A binder for 23S rRNA (pseudouridine1915-N3)-methyltransferase from Archaea faces a chemically mixed site. Leucines, valines and methionines lie beside arginines, a glutamate and a loop with accessible backbone groups. The problem is to cover the hydrocarbon surface without stranding polar atoms that would otherwise bond to water.

Target sequence: MHMGRVIVHFHGEPKERAMNDLIDMYSRRLSKRGMRIEFHSDKLSLEEYLSRIARKSGSKVFLDESGDLIDSIGFSQCVKEWTVAVQDTHLVVGPAEGWQQKHLMLSVQNLSLSKLTLPHELAGVVLVEQLYRATEILRGSGYHKA

Starting binder, a 79-residue minibinder: HLSEEEKKKKFRKFVQDVKDFQDLIFEMDNPDFIEIMVKQLIKNIESFIKKNGASKERAKELYDLLDEFLKKLDEKLKQ

Backbone model:
């Protein structure tokens, strides 16, 4: 039993086939790194979705375009810290309408991978690709060529 | 309603956000993902121009930045 897992949470599965195919590809790669993607039903309200995540033990990190911008190297350092932590880390993809102040009290950190506005599903694909890239940076592979 | 100084500052920030997004795309190796991200970049540039009434010079700067990036991206993908 491993401690300090990284779990990515989505509210609903991607509806576009291209997005689904990309997430499936990165999900399979991430599972080989002990990282998991969890889809919650899109029939859940935002409050119900967040309530389920709040009940899980571990730190919550929100993906938010208004959060602190971080590049791939910086993100890999966050991932390193999460994987050696005693508790799980839950990466939470935000709602299409953005986070409200009451939601932000749940998170220990708010991160942005891009300051340009992205469609909700595309933001999720960017997150899982960048998470995989972070694992490859930490392994010292040639995937990230700087 | 924004002053000319505020418009200039907003434009300079947007140019930097575009450059950061271009760097994100340039890291990618999946052609289908790259295509989706490039289309999204173009949409963001067009939306900015529409919403802010960008001058002819500012719009040209954004499209030149995009064209330069697409040339570099094409060269990389031919390797």

All structures and binding effects described here are computed, and none is measured in a laboratory.

At the start, the binder's first helix lies against the target's loop around Leu116 and reaches Gln130 and Arg133. Its second helix covers the target's Met19, Leu22, Leu122 and Val126. Each round alters the incumbent, the best design so far, and is judged against it. Changed positions always belong to the binder.

## Round 1

The changes are serine in place of Asp20, leucine in place of Glu27 and isoleucine in place of Leu41. Asp20 and Leu41 only graze the target, while Glu27 hydrogen-bonds to target Ser72 and Gln130 and forms a salt bridge with Arg133.

Here the changes lower predicted binding sharply. Leu27 keeps a backbone hydrogen bond to target Arg133 but cannot make the side-chain bonds, and Ile41 has no lasting contact. Hydrocarbon among polar partners may be costly, though the other changes could share the blame.

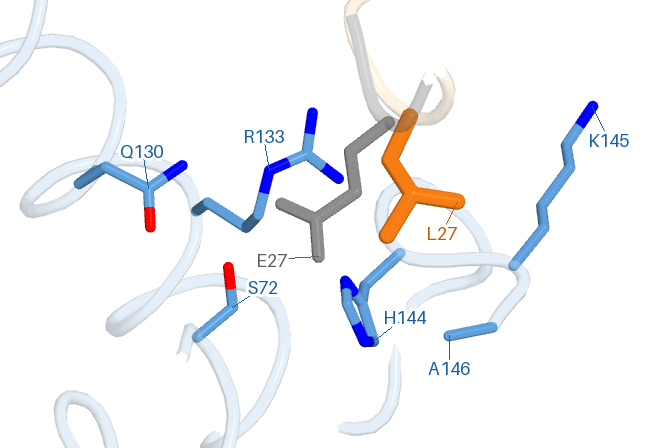
Leucine in place of Glu27 near target Ser72, Gln130 and Arg133, with the old side chain gray, the new one orange and target residues blue. In every panel, a dashed line is a polar contact in that particular model; the text counts only contacts that most of the models share.

## Round 2

This round puts phenylalanine in place of Asn30 and leucine in place of Ile36. Asn30 brushes target Leu22, Met25 and Tyr26, and Ile36 rests on Met19 and Leu122.

The computed consequence for complex formation is essentially nil, so the starting design stays. Phe30 settles against target Met25, Tyr26 and Arg29, while Leu36 keeps Met19 but loses Leu122. Gain and loss may cancel.

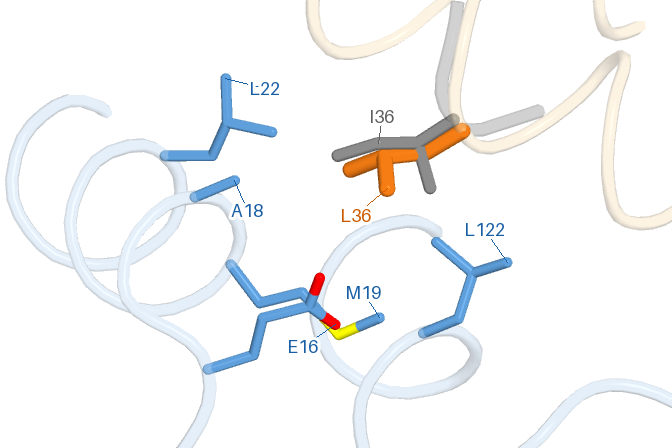
Leucine in place of Ile36, with target Met19, Leu22 and Leu122.

## Round 3

Next come leucine in place of Phe21, methionine in place of Glu27 and leucine in place of Gln40. Phe21 covers target Ser114, Leu116 and Leu118, Glu27 bonds to Ser72, Gln130 and Arg133, and Gln40 lies on Pro119 and Leu122.

The model says the interface weakens greatly. Leu40 adds target Leu118, but Leu21 holds only Leu116, and Met27 lies against Arg133 with no salt bridge. The extra nonpolar contact probably cannot repay these losses.

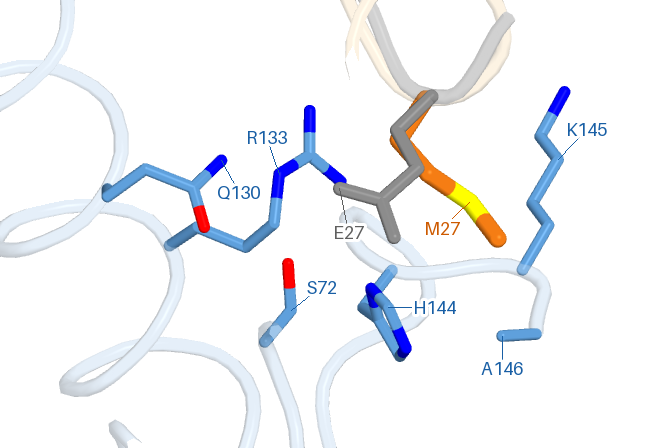
Methionine in place of Glu27, with target Ser72, Gln130, Arg133 and His144.

## Round 4

The variant has serine in place of Phe14, tyrosine in place of Phe33 and lysine in place of Asn44. Phe14 and Asn44 both touch target Leu116, and Asn44 also bonds to the Thr117 backbone. Phe33 sits among target Leu22, Tyr26, Val125, Val126 and Glu129.

Predicted binding falls steeply, and the model cannot place the binder reliably. There are no contacts to interpret, but all three changes bring extra polarity to largely nonpolar surface.

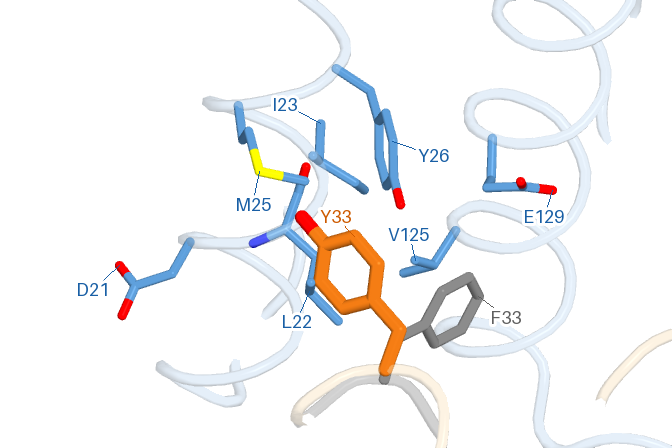
Tyrosine in place of Phe33, overlaid on the earlier pose near target Leu22, Tyr26 and Val125.

## Round 5

This round tries serine in place of Asn30, valine in place of Phe33 and glutamate in place of Ile36. Asn30 skims the target helix bearing Leu22, Phe33 lies between Leu22 and Val125, and Ile36 contacts Met19 and Leu122.

For complex formation, the calculation shows no real difference. Val33 hardly reaches the target, Ser30 meets Leu22 and Glu36 retains Leu122. The binder's Met28 gains target Val126, and its Asp29 bonds to Tyr143 while nearing the like-charged Glu129. Adjustment of this binder loop may offset the missing ring.

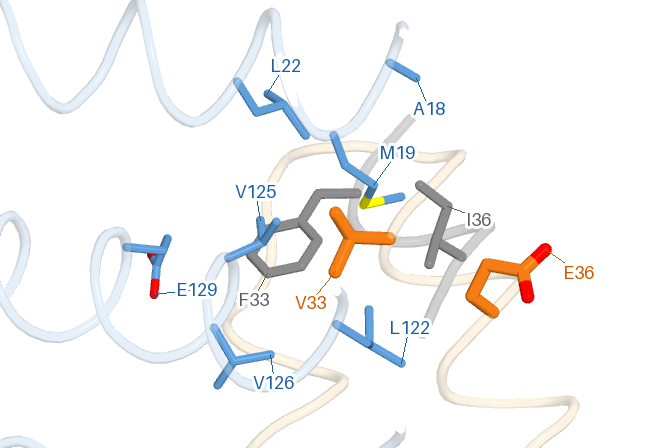
Valine in place of Phe33 and glutamate in place of Ile36, with target Met19, Leu22, Leu122 and Val125.

## Round 6

The changes are alanine in place of Phe21, phenylalanine in place of Leu24 and phenylalanine in place of Met37. Phe21 covers the target loop around Leu116, Leu24 touches Gln130, and Met37 lies on Leu122 and Val126.

According to the model, the interface is much weaker, with no dependable docking arrangement. Removing one ring and adding two elsewhere could leave both a gap and crowding.

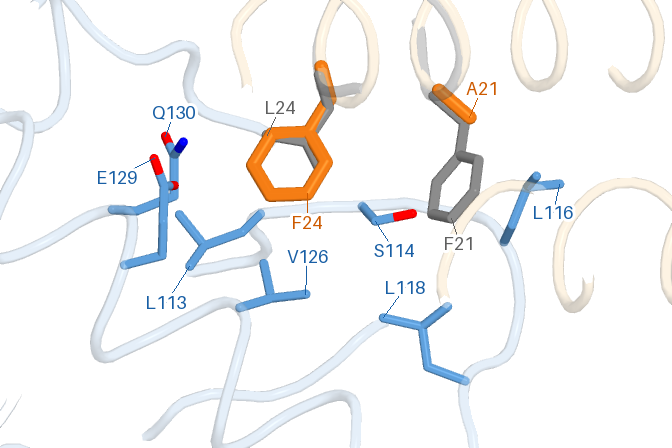
Phenylalanine in place of Leu24 and alanine in place of Phe21, overlaid on the earlier pose near target Leu116, Leu118 and Gln130.

## Round 7

The variant carries threonine in place of Phe21, tyrosine in place of Gln40 and valine in place of Asn44. The old residues line the target from Ser114 to Leu122, with Asn44 bonded to the Thr117 backbone.

Here expected binding drops far below the incumbent's. Tyr40 keeps target Pro119 and Leu122, but Thr21 and Val44 touch only Leu116, and the binder's Asp17 leaves Lys115. Several small losses along one target loop probably add up.

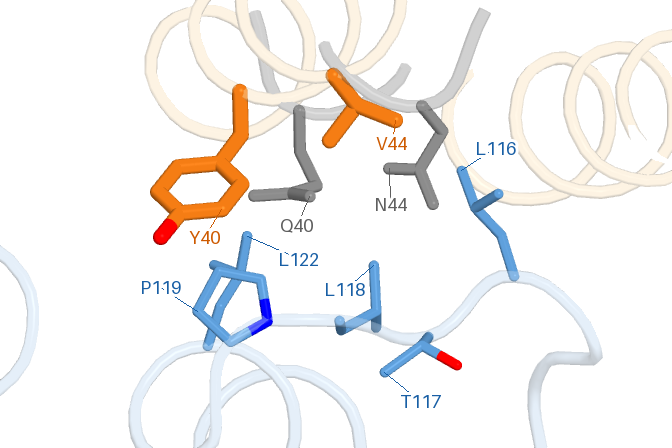
Tyrosine in place of Gln40 and valine in place of Asn44, with target Leu116, Thr117, Pro119 and Leu122.

## Round 8

This round puts aspartate in place of Glu27 and valine in place of Asp29. Glu27 bonds to target Ser72, Gln130 and Arg133, while Asp29 just reaches Tyr143.

The predicted effect on complex formation is negligible. The shorter Asp27 loses those side-chain bonds but keeps the backbone bond to target Arg133, and Val29 leans on Tyr143. The salt bridge thus looks dispensable, which cautions against blaming its loss alone in earlier rounds.

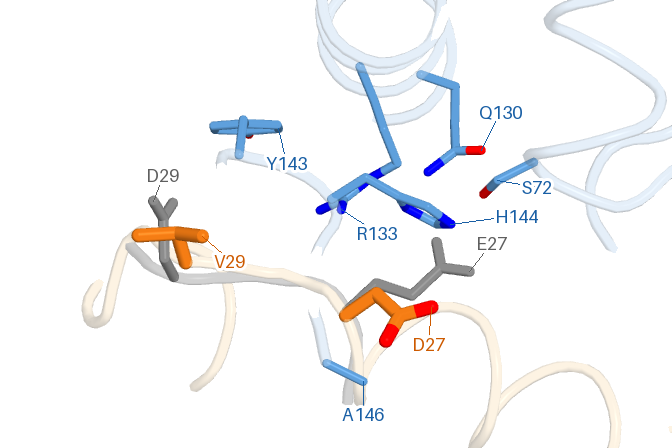
Aspartate in place of Glu27 and valine in place of Asp29, with target Gln130, Arg133 and Tyr143.

## Round 9

Next are phenylalanine in place of Leu24, which touches target Gln130, and tyrosine in place of Ile36, which touches Met19 and Leu122.

The model finds a much weaker interface. Phe24 adds target Val126, and Tyr36 trades Leu122 for Ala18 and a hydrogen bond to Glu16. Meanwhile the binder's Asp17, Phe21 and Glu27 lose packing on target Leu116, Ser114 and Arg133, respectively. The added bulk may lever the first helix out of position.

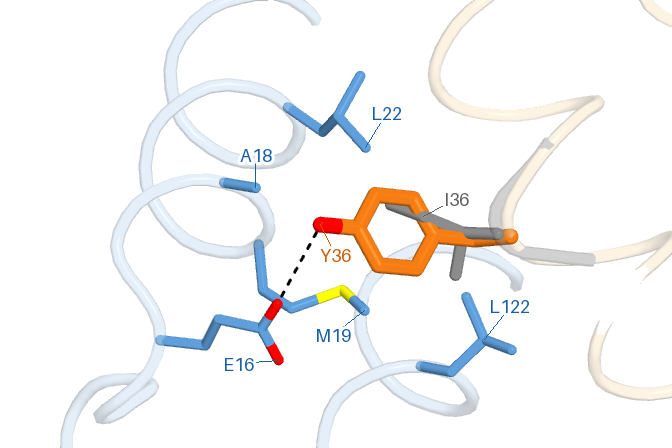
Tyrosine in place of Ile36, with target Glu16, Ala18, Met19 and Leu122.

## Round 10

The changes are arginine in place of Lys7 and leucine in place of Phe33. Lys7 makes no lasting target contact, while Phe33 meets Leu22, Tyr26, Val125, Val126 and Glu129.

Here the pair raises predicted binding, and this variant becomes the incumbent. Leu33 keeps target Leu22, Val125 and Glu129. The binder's Asp29 now hydrogen-bonds to target Tyr26 and Tyr143 and forms a salt bridge with Arg29. A smaller residue at 33 may let the binder's loop approach these partners. Arg7 stays clear of the target, though an indirect contribution is possible.

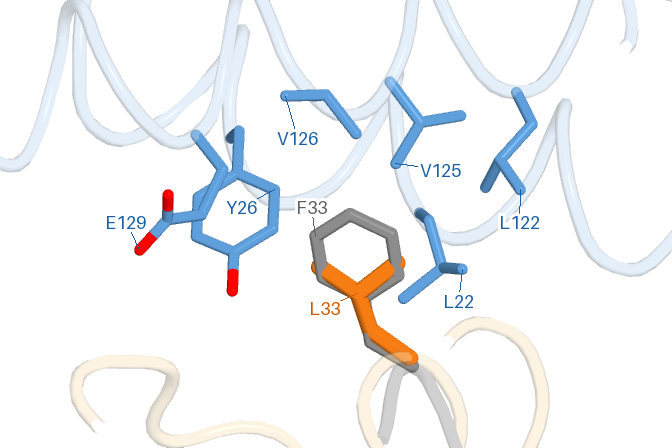
Leucine in place of Phe33, with target Leu22, Tyr26, Val125 and Glu129.

## Round 11

This round tries asparagine in place of Phe21, leucine in place of Met37 and serine in place of Asn44. Phe21 covers target Ser114, Leu116 and Leu118, Met37 spans Leu118, Leu122 and Val126, and Asn44 bonds to the Thr117 backbone.

Computed complex formation is about unchanged, and the round 10 design stays. Asn21 keeps target Leu116 and hydrogen-bonds to Ser114, perhaps compensating for the ring. Leu37 holds only Leu122, Ser44 has little contact, and the binder's Asp29 loses target Tyr26 and Arg29. The contacts do not fully explain this tolerance.

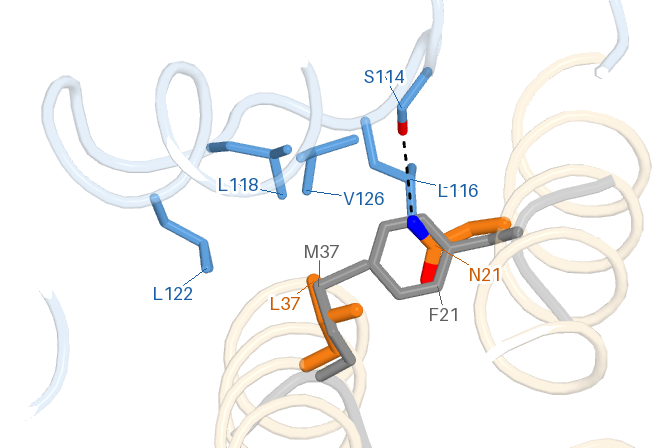
Asparagine in place of Phe21 and leucine in place of Met37, with target Ser114, Leu116, Leu118 and Leu122.

## Round 12

The variant has glutamate in place of Asp17 and glutamate in place of Leu24. Asp17 lies against target Lys115 and Leu116, and Leu24 against Val126 and Gln130.

The model leaves the interface about as strong as before. Glu17 keeps the same partners, while Glu24 bonds to target Ser72, Gln130 and Arg133. The binder's Glu27 gives up Ser72 and turns to Lys145, and its Asp20 pairs with Lys115. One acid appears largely to take over the other's role.

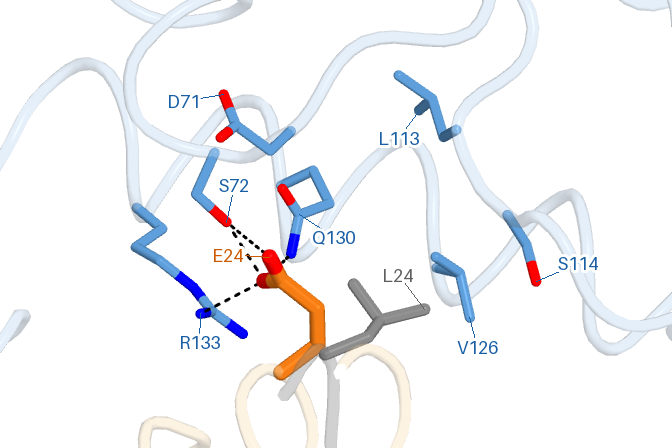
Glutamate in place of Leu24, with target Ser72, Gln130 and Arg133.

## Round 13

Next come aspartate in place of Glu27 and isoleucine in place of Met37. Glu27 currently bonds to target Ser72, Arg133 and His144, and Met37 covers Leu118, Leu122 and Val126.

Here predicted binding holds steady. Asp27 keeps the backbone bond to target Arg133 and finds the backbone of Lys145 and Ala146, while Ile37 makes only glancing contact. The new bonds may balance the thinner packing.

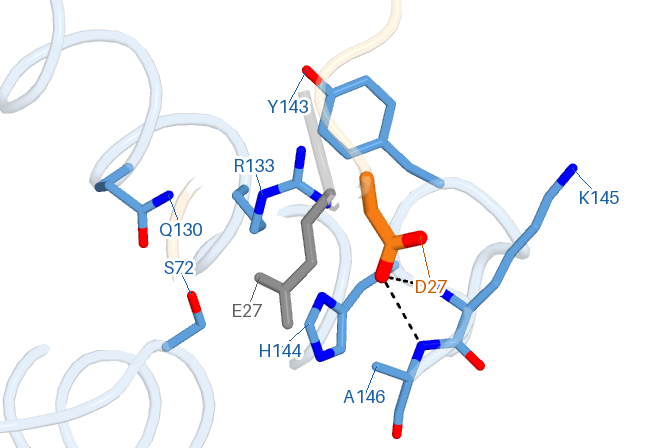
Aspartate in place of Glu27, with target Arg133, Lys145 and Ala146.

## Round 14

The changes are isoleucine in place of Leu24, asparagine in place of Glu27 and phenylalanine in place of Ile36. Leu24 touches target Val126 and Gln130, Glu27 bonds to Ser72, Arg133 and His144, and Ile36 rests on Met19 and Leu122.

The computed consequence for complex formation is a gain, making this the incumbent. Phe36 spreads across target Ala18, Met19, Leu22 and Leu122. Ile24 keeps Gln130, and Asn27 keeps its packing and backbone bond with Arg133. Wider nonpolar coverage is a plausible cause, although no variant isolates it.

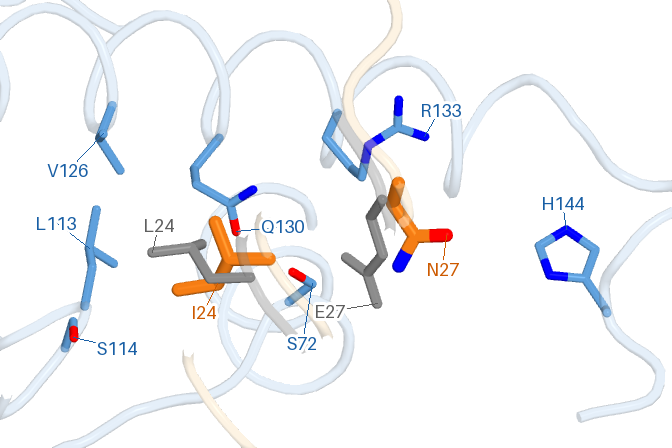
Asparagine in place of Glu27 and isoleucine in place of Leu24, with target Val126, Gln130 and Arg133.

## Round 15

This round puts lysine in place of Leu33 and glutamine in place of Phe36. Leu33 contacts target Leu22, Tyr26, Val125 and Glu129, and Phe36 covers Ala18, Met19, Leu22 and Leu122.

The model says the interface is severely weakened and offers no trustworthy pose. Since glutamate at 36 is tolerated in round 5, the trouble may be the charge at 33, or making both positions polar together.

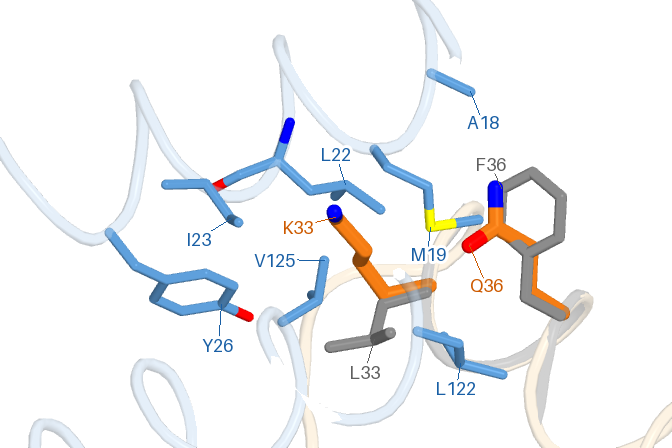
Lysine in place of Leu33 and glutamine in place of Phe36, overlaid on the earlier pose near target Met19, Leu22 and Val125.

## Round 16

The variant carries methionine in place of Ile24, which touches target Gln130, and isoleucine in place of Asn27, which lies on Arg133 and bonds to it through the backbone.

Here the changes lower predicted binding. Met24 keeps target Gln130, and Ile27 touches Arg133 and His144 but lacks the backbone bond. As in rounds 1 and 3, a nonpolar residue at 27 accompanies a loss, suggesting a preference for polarity.

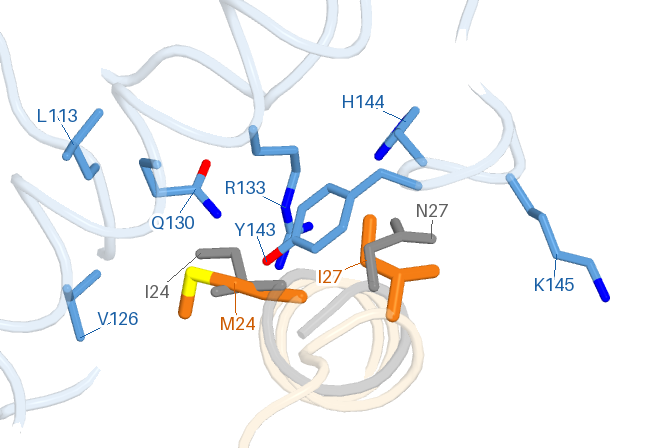
Isoleucine in place of Asn27 and methionine in place of Ile24, with target Gln130, Arg133 and His144.

## Round 17

Next are serine in place of Asn27 and asparagine in place of Asp29. Asn27 holds target Arg133, while Asp29 hydrogen-bonds to Tyr26 and pairs with the target's Arg29.

The predicted result for complex formation is a loss. Ser27 keeps target Arg133 and adds a bond to Gln130, but the uncharged Asn29 moves to Tyr143 and Ala146. The binder's Asn30 and Leu33 also release target Met25 and Tyr26. A looser hold on that helix may be responsible.

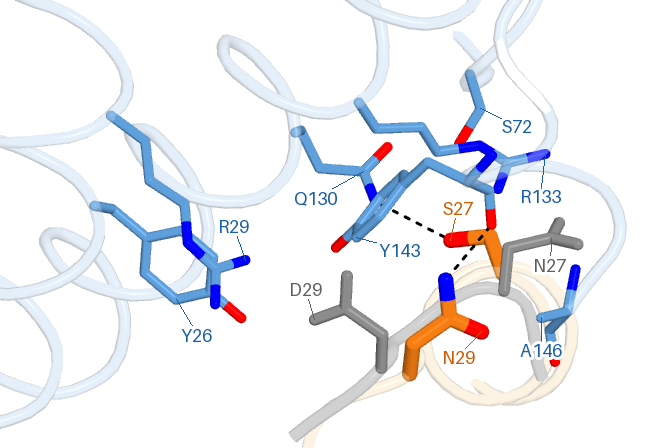
Serine in place of Asn27 and asparagine in place of Asp29, with target Tyr26, Arg29, Arg133 and Tyr143.

## Round 18

The changes are leucine in place of Phe14, serine in place of Asp29 and tyrosine in place of Leu33. Phe14 rests on target Leu116, Asp29 bonds to Tyr26 and Arg29, and Leu33 lies between Leu22 and Val125.

In the model, the interface weakens greatly and the binder docks differently. Leu14 shifts to target Lys115, Ser29 has no lasting partner, and Tyr33 meets Glu16 and Ala18. The original site at 33 accepts phenylalanine, so tyrosine's hydroxyl may be the misfit, but the other changes also remove contacts.

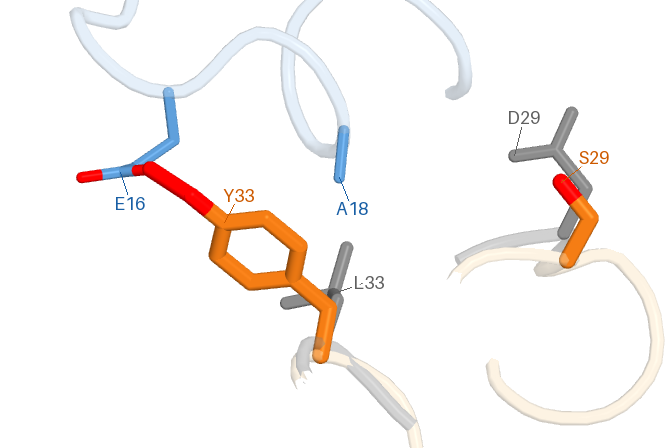
Tyrosine in place of Leu33 and serine in place of Asp29, with the old binder overlaid on the new pose near target Glu16 and Ala18.

## Round 19

This round tries serine in place of Asp17, leucine in place of Asp20 and lysine in place of Leu41. Asp17 lies against target Lys115 and Leu116, while Asp20 and Leu41 graze Leu69 and Leu116, respectively.

Expected binding drops heavily, and no reliable complex emerges. Removing two acids and adding a base may be unfavorable near target Lys115, or losing Leu41 may disturb the binder's own packing. Neither explanation is established.

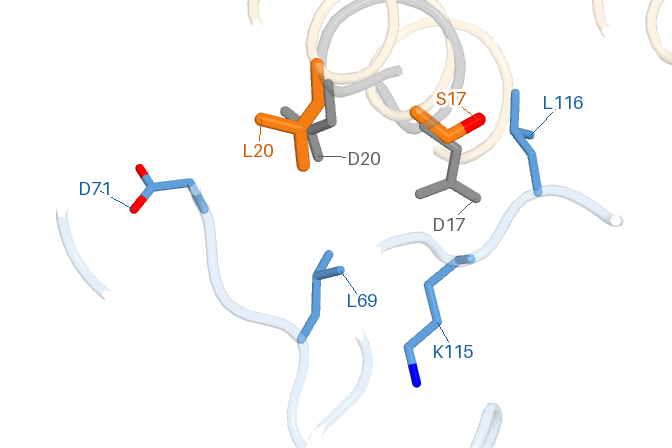
Leucine in place of Asp20 and serine in place of Asp17, overlaid on the earlier pose near target Leu69, Lys115 and Leu116.

## The resulting design

The best design overall comes from round 14. It carries Arg7 and Leu33 from round 10, together with Ile24, Asn27 and Phe36. Its predicted binding exceeds that of the start, and its interface is modelled with confidence.

Final sequence: HLSEEERKKKFRKFVQDVKDFQDIIFNMDNPDLIEFMVKQLIKNIESFIKKNGASKERAKELYDLLDEFLKKLDEKLKQ

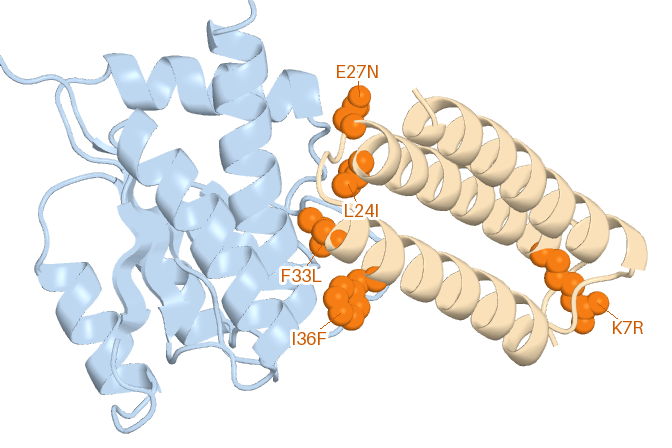
The whole final complex, with the target pale blue, the binder pale orange and side chains that differ from the start as orange spheres.

## What this target wants

The predictions favor a nonpolar center on the binder's second helix: leucine at 33 against target Leu22 and Val125, phenylalanine at 36 over Met19 and Leu122, and methionine at 37 on Leu118 and Val126. Along the target's Leu116 loop, they favor keeping Phe14 and Phe21 for packing, an acid at 17, and Gln40 and Asn44, whose amides can bond to the Thr117 backbone. Asparagine at 21 is also tolerated.

At the polar edge, the computed preference is for aspartate at 29, facing target Tyr26 and Arg29, and for asparagine or an acid at 27, beside Arg133. A salt bridge there appears optional. Position 24, against target Gln130, accepts isoleucine, leucine or glutamate.

The predictions disfavor nonpolar side chains at 27, phenylalanine at 24, tyrosine or lysine at 33, tyrosine at 36, and replacing Asp20 and Leu41 together. Every round combines changes, so these preferences are inferences from combinations.